Scientist: The target is subunit F of a Chloroflexota V-type ATP synthase.

Target sequence: MLKDDTTMRMYVIGNEDAVLGFSLVGVDGRAVRNASDLSATLDACLNDETVGLLLITADVSPWARERIDELKVTSTSPLVVEIPGENTGTRYDSLTDFVQRAMGIQLGGE

Starting nanobody, numbered sequentially along its chain: QVQLVESGGGMVQPGGSLRLSCAASGFTIRRSIMSWVRRAPGKGPEWVSTIIVVVGFISYAESVEGRFTISRDNAKNTLYLQMNSLKPEDTALYYCAKPKNGSLPRGKFYWGQGTQVTVSS

Predicted complex (target, then binder):
């Protein structure tokens, strides 16, 4: 019962192909084309109490680099995560695929 | 100070079960991305499972899906991995991992010393 009150939704901000790909696995989102779109969408998501995890593709995050860098460190509602942005129009078949790629890249570190 | 302490490993015969625990301190697992990762002898690290508690996201590597179950106890700030139908290829040192920031894939990770799982007849 209390678990339902604490379950929040994911939201993706990125290029059109990424947003479409995530929509196929049930993740809502908005495609952004410039810094103005990104800024407005960030404002909307940060004011939306239902968003628990905000995914931002790396191809669009430079348009608000400093703001997004701060959010990634300081925000806990939503959690803000930057994910790979492909310039090839690659769609994510699942969030599992994204996590596996991310973990594989970073596990060889220190 | 973030700390992760894995436990619950041991030796078990094929087909057996083990439950791994990861005691976390210095952060709240409810507000983090948590993963299990394993390193088999002579191989690099292999991702096993991820949970993002706040949004109810759970995912598994194909090799363990249907056999392993990730879970947590938010009150104890502890992550679990229930491993059933164990196979010799599951033999590895198992770690829980937390990204230092919400930055994937470029983030760095905290992890513990690991807990050894050995599956042999």
């Amino acid at each position: 019962m209390l678990k339902d009150d604490t379950t929040m939704r994911m939201y993706v901000i990125g290029n059109e192909d990424a947003v479409l790909g995530f929509s196929l696995v049930g993740v809502d989102g908005r495609a952004v084309r410039n810094a103005s779109d990104l800024s407005a969408t960030l404002d909307a998501c940060l004011n939306d109490e239902t968003v628990g995890l905000l995914l931002i593709t790396a191809d669009v995050s430079p348009w608000a680099r400093e703001r997004i860098d701060e959010l990634k460190v300081t925000s806990t509602s939503p959690l803000v995560v930057e994910i790979p942005g492909e310039n090839t129009g690659t769609r994510y078949d699942s969030l599992t695929d994204f996590v596996q790629r991310a973990m594989g890249i970073q596990l060889g570190g220190e | 100070q973030v700390q992760l302490v894995e436990s619950g490993g041991g030796m078990v015969q094929p087909g057996g079960s083990l439950r791994l625990s990861c005691a976390a301190s210095g952060f709240t697992i409810r507000r983090s991305i948590m993963s299990w990762v394993r390193r088999a002898p002579g191989k690099g690290p292999e991702w096993v499972s991820t949970i993002i508690v706040v949004v109810g996201f759970i995912s598994y590597a194909e090799s363990v899906e249907g056999r392993f179950t990730i879970s947590r106890d938010n009150a104890k700030n502890t992550l679990y991995l229930q491993m059933n139908s164990l196979k010799p290829e599951d033999t590895a040192l198992y770690y829980c991992a937390k990204p230092k920031n919400g930055s994937l894939p470029r983030g760095k990770f905290y992890w513990g010393q690991g807990t050894q799982v050995t599956v042999s007849s």

Where does the nanobody sit?

Colleague: Across several target strands and loops and a hydrophobic helical stretch near the C-terminus. The structures are modeled, so every binding effect is a prediction rather than a measurement.

Scientist: In the binder's CDR2, Val54 pairs backbones with target Met8 and rests against target Gly52. Would the p.Val54Arg mutant bind less well than the start?

Colleague: Yes, it is predicted to bind less well, so the start remains the incumbent. No reliable pose emerges, but a long, charged side chain may fit poorly there.

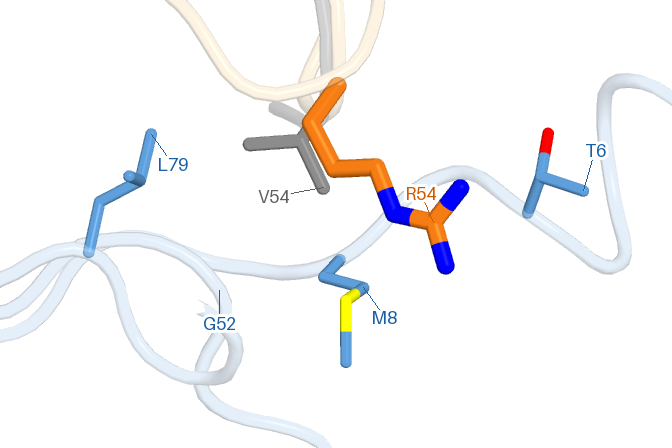
p.Val54Arg overlaid on the earlier pose near target Met8 and Gly52, with the old side chain gray, the new orange and target residues blue. In every panel, a dashed line is a polar contact in that particular model; the description keeps to bonds found in a majority of the models.

Scientist: CDR2's Phe57 touches target Met10, Leu95 and Val99, while CDR3's Ser103 grazes target Lys72. I'm tempted to drop p.Phe57Trp with p.Ser103Asp. Would I miss a better binder?

Colleague: Yes, predicted binding improves, making this the incumbent. Trp57 adds target Tyr92 and Thr96, while Asp103 forms a salt bridge with target Lys72, whose backbone now bonds to binder Gly102. The broader ring, the charge pairing or both could be responsible.

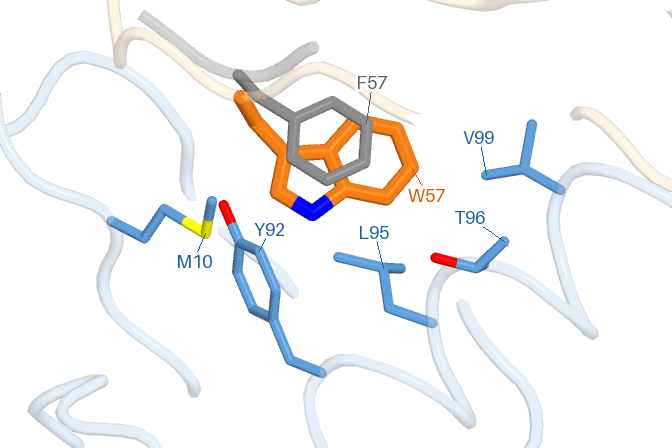
p.Phe57Trp among target Met10, Tyr92, Leu95, Thr96 and Val99.

Scientist: CDR1's Arg30 hydrogen-bonds to the backbone of target Asp4 and Thr6, and binder Asp103 has that salt bridge. Tell me whether p.Arg30Ser with p.Asp103Asn gains or loses affinity.

Colleague: It loses a great deal of predicted affinity and has no dependable pose. Both changes remove charges that may anchor the loops, and this mutant cannot separate them.

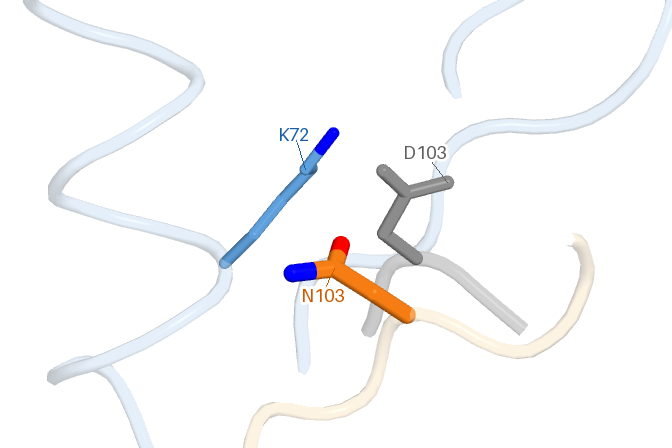
p.Asp103Asn overlaid on the earlier pose beside target Lys72.

Scientist: CDR3's Pro105 lies against target Phe98, its backbone bonding to target Gln106. Determine whether binding rises after p.Pro105Val.

Colleague: Yes, modeled binding rises sharply, and this becomes the incumbent. Val105 keeps both contacts and adds target Ala102 and Ile105. Valine probably suits this hydrophobic patch, and removing proline's ring may let the loop settle.

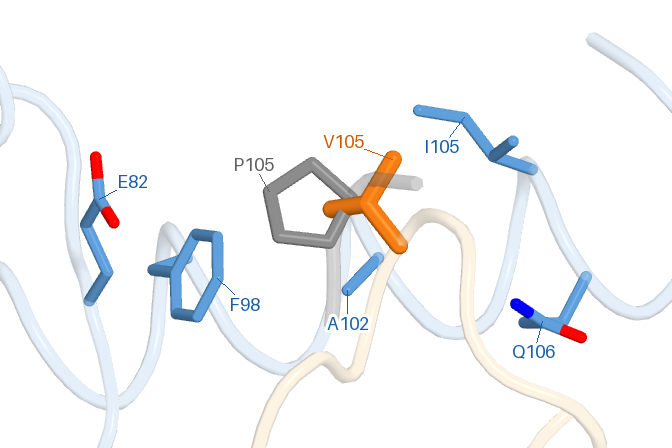
p.Pro105Val near target Phe98, Ala102, Ile105 and Gln106.

Scientist: CDR3's Pro99 has no consistent target contact. What is your verdict on p.Pro99Leu: help, hindrance or neither?

Colleague: A predicted help, so it joins the incumbent. Leu99 has no consistent contact either, but binder Gly102 gains a backbone bond with target Glu82, and other contacts come and go. The benefit may be indirect, through loop shape.

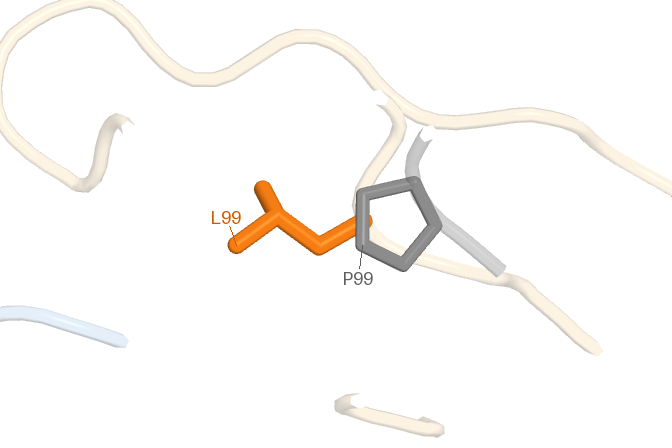
p.Pro99Leu, with no target residue near enough to draw.

Scientist: CDR3's Lys108 only brushes target Gln106. Would p.Lys108Val bind less well than the incumbent?

Colleague: No, about as well in the predictions, so Lys108 stays. Valine makes no lasting contact, suggesting this side chain contributes little.

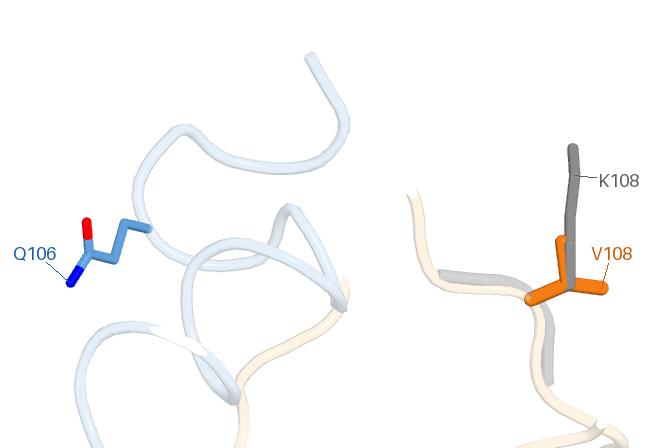
p.Lys108Val near target Gln106.

Scientist: CDR2's Gly56 scarcely reaches target Thr7. If I drop p.Gly56Leu, am I missing a better binder?

Colleague: No, expected binding is about the same, so glycine stays. Leucine nestles against target Thr7, but binder Trp111 loses target Met103 and Gln106, perhaps offsetting that.

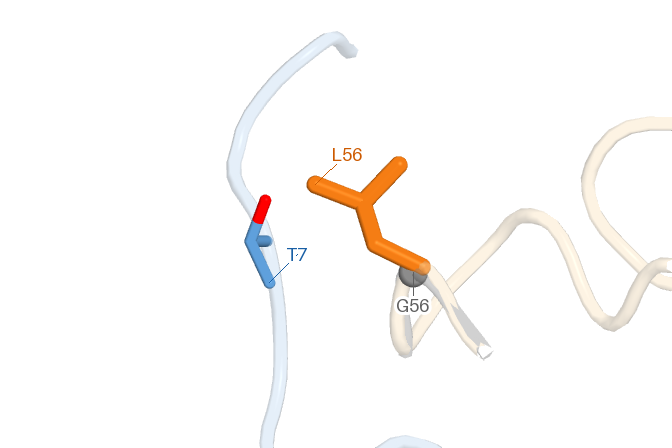
p.Gly56Leu beside target Thr7.

Scientist: Back to binder Asp103 and its salt bridge with target Lys72. Does p.Asp103Gln gain or lose affinity?

Colleague: It loses computed affinity heavily. Glutamine still touches and hydrogen-bonds to that lysine, but a neutral amide apparently cannot replace the charge pair. Some packing elsewhere goes too.

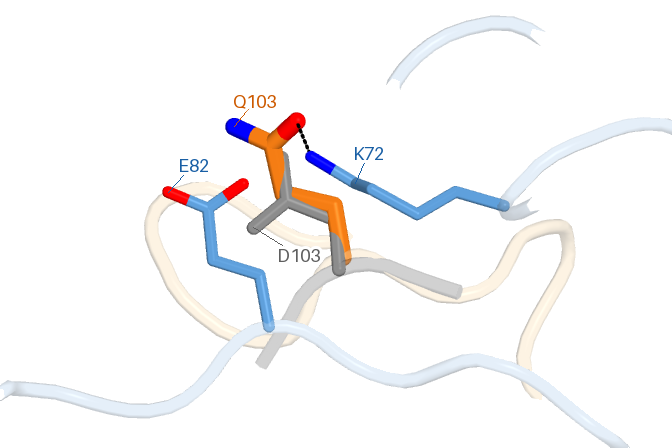
p.Asp103Gln near target Lys72 and Glu82.

Scientist: CDR1's Ile33 makes only glancing contact with target Val81. Does binding rise after p.Ile33Ser?

Colleague: No, predicted binding falls steeply, with no trustworthy pose. So slight a contact doesn't explain that; isoleucine's bulk might support the neighboring binder loops.

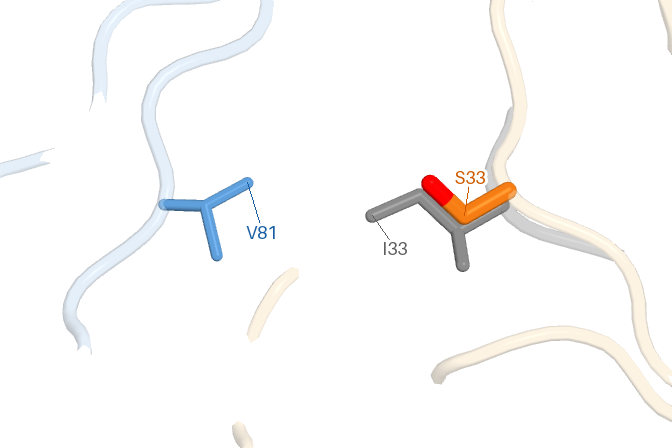
p.Ile33Ser overlaid on the earlier pose near target Val81.

Scientist: CDR3's Phe109 covers target Ala102, Met103 and Gln106, and its backbone bonds to that glutamine. Is p.Phe109Asp a help, a hindrance or neither?

Colleague: A major hindrance to modeled binding. Aspartate holds none of those contacts, probably because a small, charged group is a poor substitute for an aromatic ring on a largely nonpolar helix face.

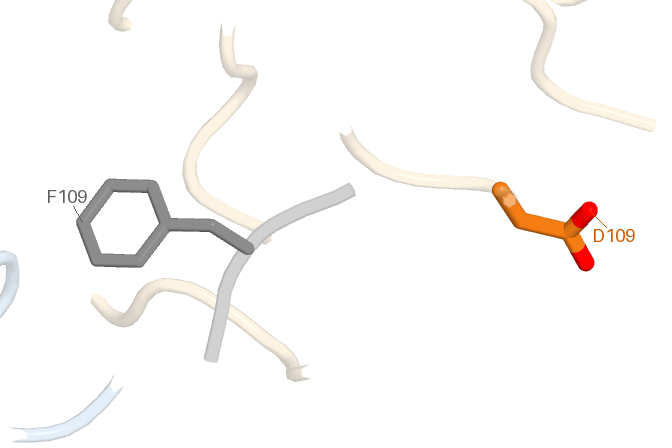
p.Phe109Asp, with the old binder overlaid on the new pose and no target residue near enough to draw.

Scientist: CDR3's Leu104 sits among target Val81, Ile83, Val99 and Ala102, pairing backbones with target Glu82. Binder Arg106 grazes target Ile105. Would p.Leu104Met with p.Arg106Leu bind less well?

Colleague: Yes, far less well, as predicted here. Met104 keeps everything except target Ala102, and Leu106 still only grazes its neighbor. The pocket may prefer branched leucine, or arginine's charge may matter, but neither change can be singled out.

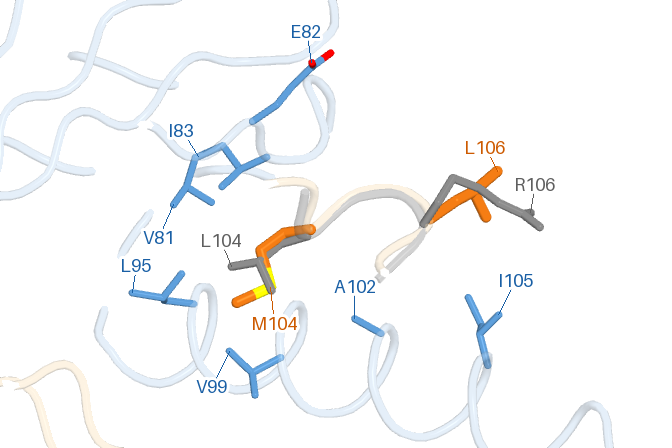
p.Leu104Met and p.Arg106Leu near target Val81, Glu82, Ile83, Val99, Ala102 and Ile105.

Scientist: CDR3's Gly102 makes backbone bonds with target Lys72 and Glu82. I'm tempted to drop p.Gly102Pro. Would I miss an improvement?

Colleague: No, drop it; predicted binding declines severely, and the pose is uncertain. Proline lacks a backbone NH and restricts backbone angles, which probably disrupts that pairing.

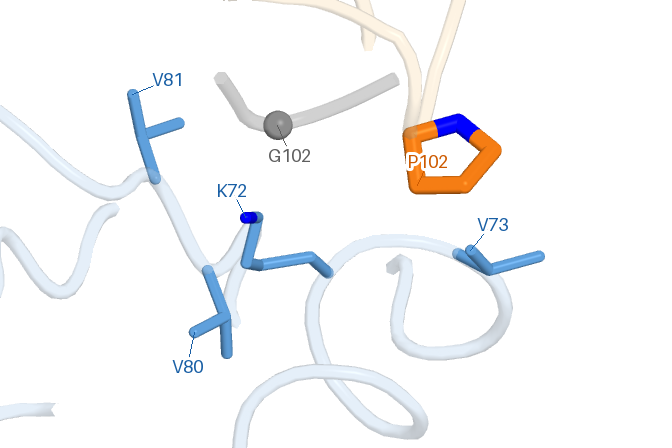
p.Gly102Pro overlaid on the earlier pose near target Lys72, Val73, Val80 and Val81.

Scientist: For that same backbone-bonded glycine, tell me whether p.Gly102Asn gains or loses affinity.

Colleague: Neither; computed affinity is about unchanged, and glycine stays. Asparagine bonds to the backbones of target Lys72 and Glu82 and touches target Val81, though binder Asp103 now lies near that glutamate's like charge. A side chain seems tolerable if the hydrogen bonding survives.

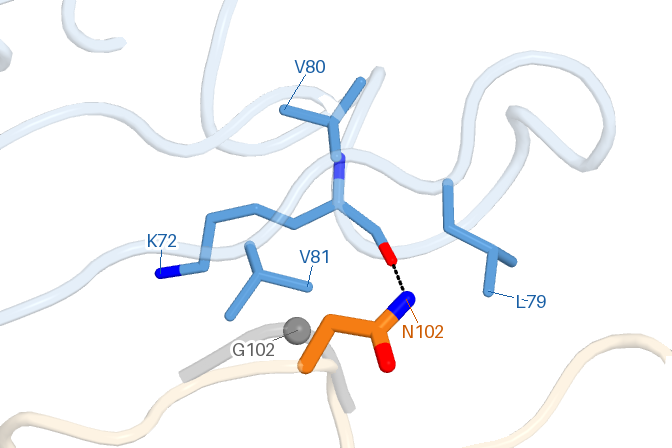
p.Gly102Asn near target Lys72, Leu79, Val80 and Val81.

Scientist: CDR2's Ser59 touches and hydrogen-bonds to target Thr96. Determine whether binding rises after p.Ser59Thr.

Colleague: No, it is predicted to fall. Threonine keeps both interactions, but binder Trp57 loses target Val99. The extra methyl may nudge that ring.

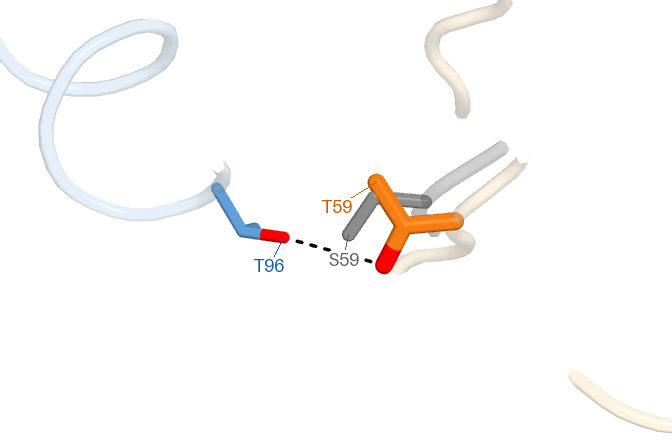
p.Ser59Thr beside target Thr96.

Scientist: Could you give me your verdict on p.Asp103Ile, replacing the binder's salt-bridge partner for target Lys72?

Colleague: A large predicted hindrance, with no convincing pose. Isoleucine offers the lysine neither a charge nor a side-chain hydrogen bond, which likely explains it.

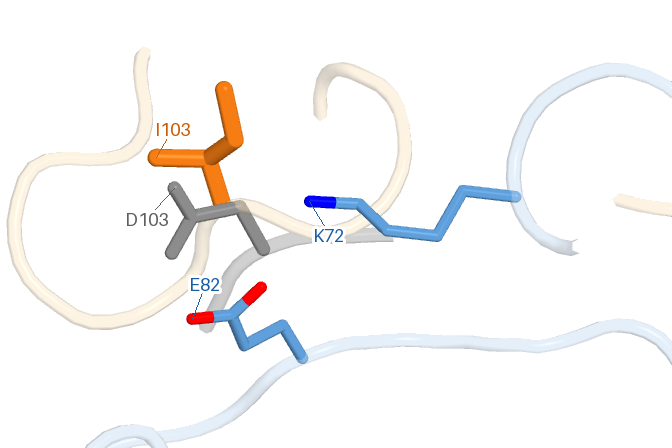
p.Asp103Ile near target Lys72 and Glu82.

Scientist: At that same salt bridge, would p.Asp103Asn alone bind less well than the incumbent?

Colleague: Yes, modeled binding is far weaker. Asparagine still touches target Lys72, but the bridge disappears, the pose shifts, and binder Gly102 loses its bond to that lysine. Since asparagine nearly matches aspartate in shape, charge looks decisive.

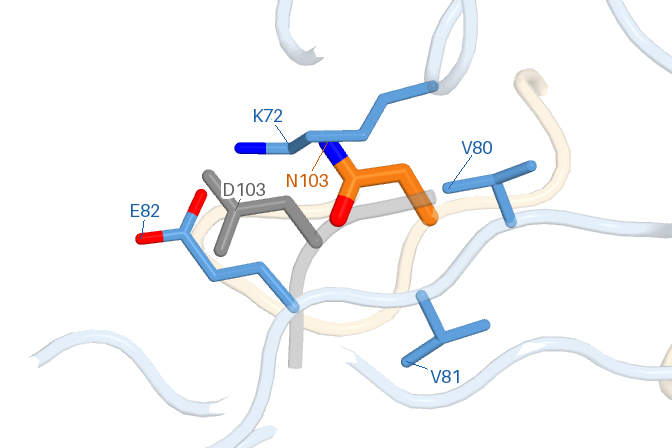
p.Asp103Asn near target Lys72, Val80, Val81 and Glu82.

Scientist: Which design is best overall?

Colleague: The one carrying p.Phe57Trp, p.Pro99Leu, p.Ser103Asp and p.Pro105Val. It is predicted to bind far better than the start, with a confidently modeled interface.

Its sequence: QVQLVESGGGMVQPGGSLRLSCAASGFTIRRSIMSWVRRAPGKGPEWVSTIIVVVGWISYAESVEGRFTISRDNAKNTLYLQMNSLKPEDTALYYCAKLKNGDLVRGKFYWGQGTQVTVSS

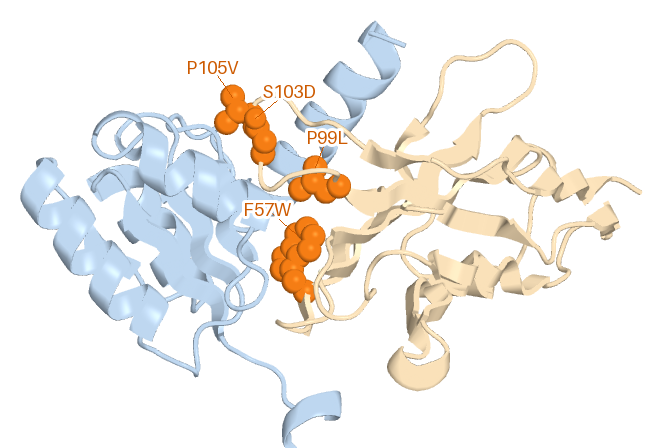
The final complex, with the target pale blue, the binder pale orange and side chains that differ from the start as orange spheres.

Scientist: So what does this target want from a binder?

Colleague: The predictions favor broad hydrophobic coverage with a few polar anchors. In CDR3, they favor negatively charged Asp103 against target Lys72, aromatic Phe109 on the helix, and Leu104 between strand and helix, although that leucine is only varied together with Arg106. Binder positions 99 and 105 do better with leucine and valine than with proline. In the final model Val105 lies against target Glu82, Ile83 and Pro84, so its exact partners are less certain than its benefit.

Elsewhere on the binder, they favor compact Val54, small, polar Ser59 and hydrophobic Ile33. Val55, Trp57 and the framework's Trp47 and Trp111 supply further packing, while positions 56 and 108 tolerate the changes tried. The predictions argue against a neutral residue at binder position 103, proline at 102, aspartate at 109, serine at 33, arginine at 54 and threonine at 59.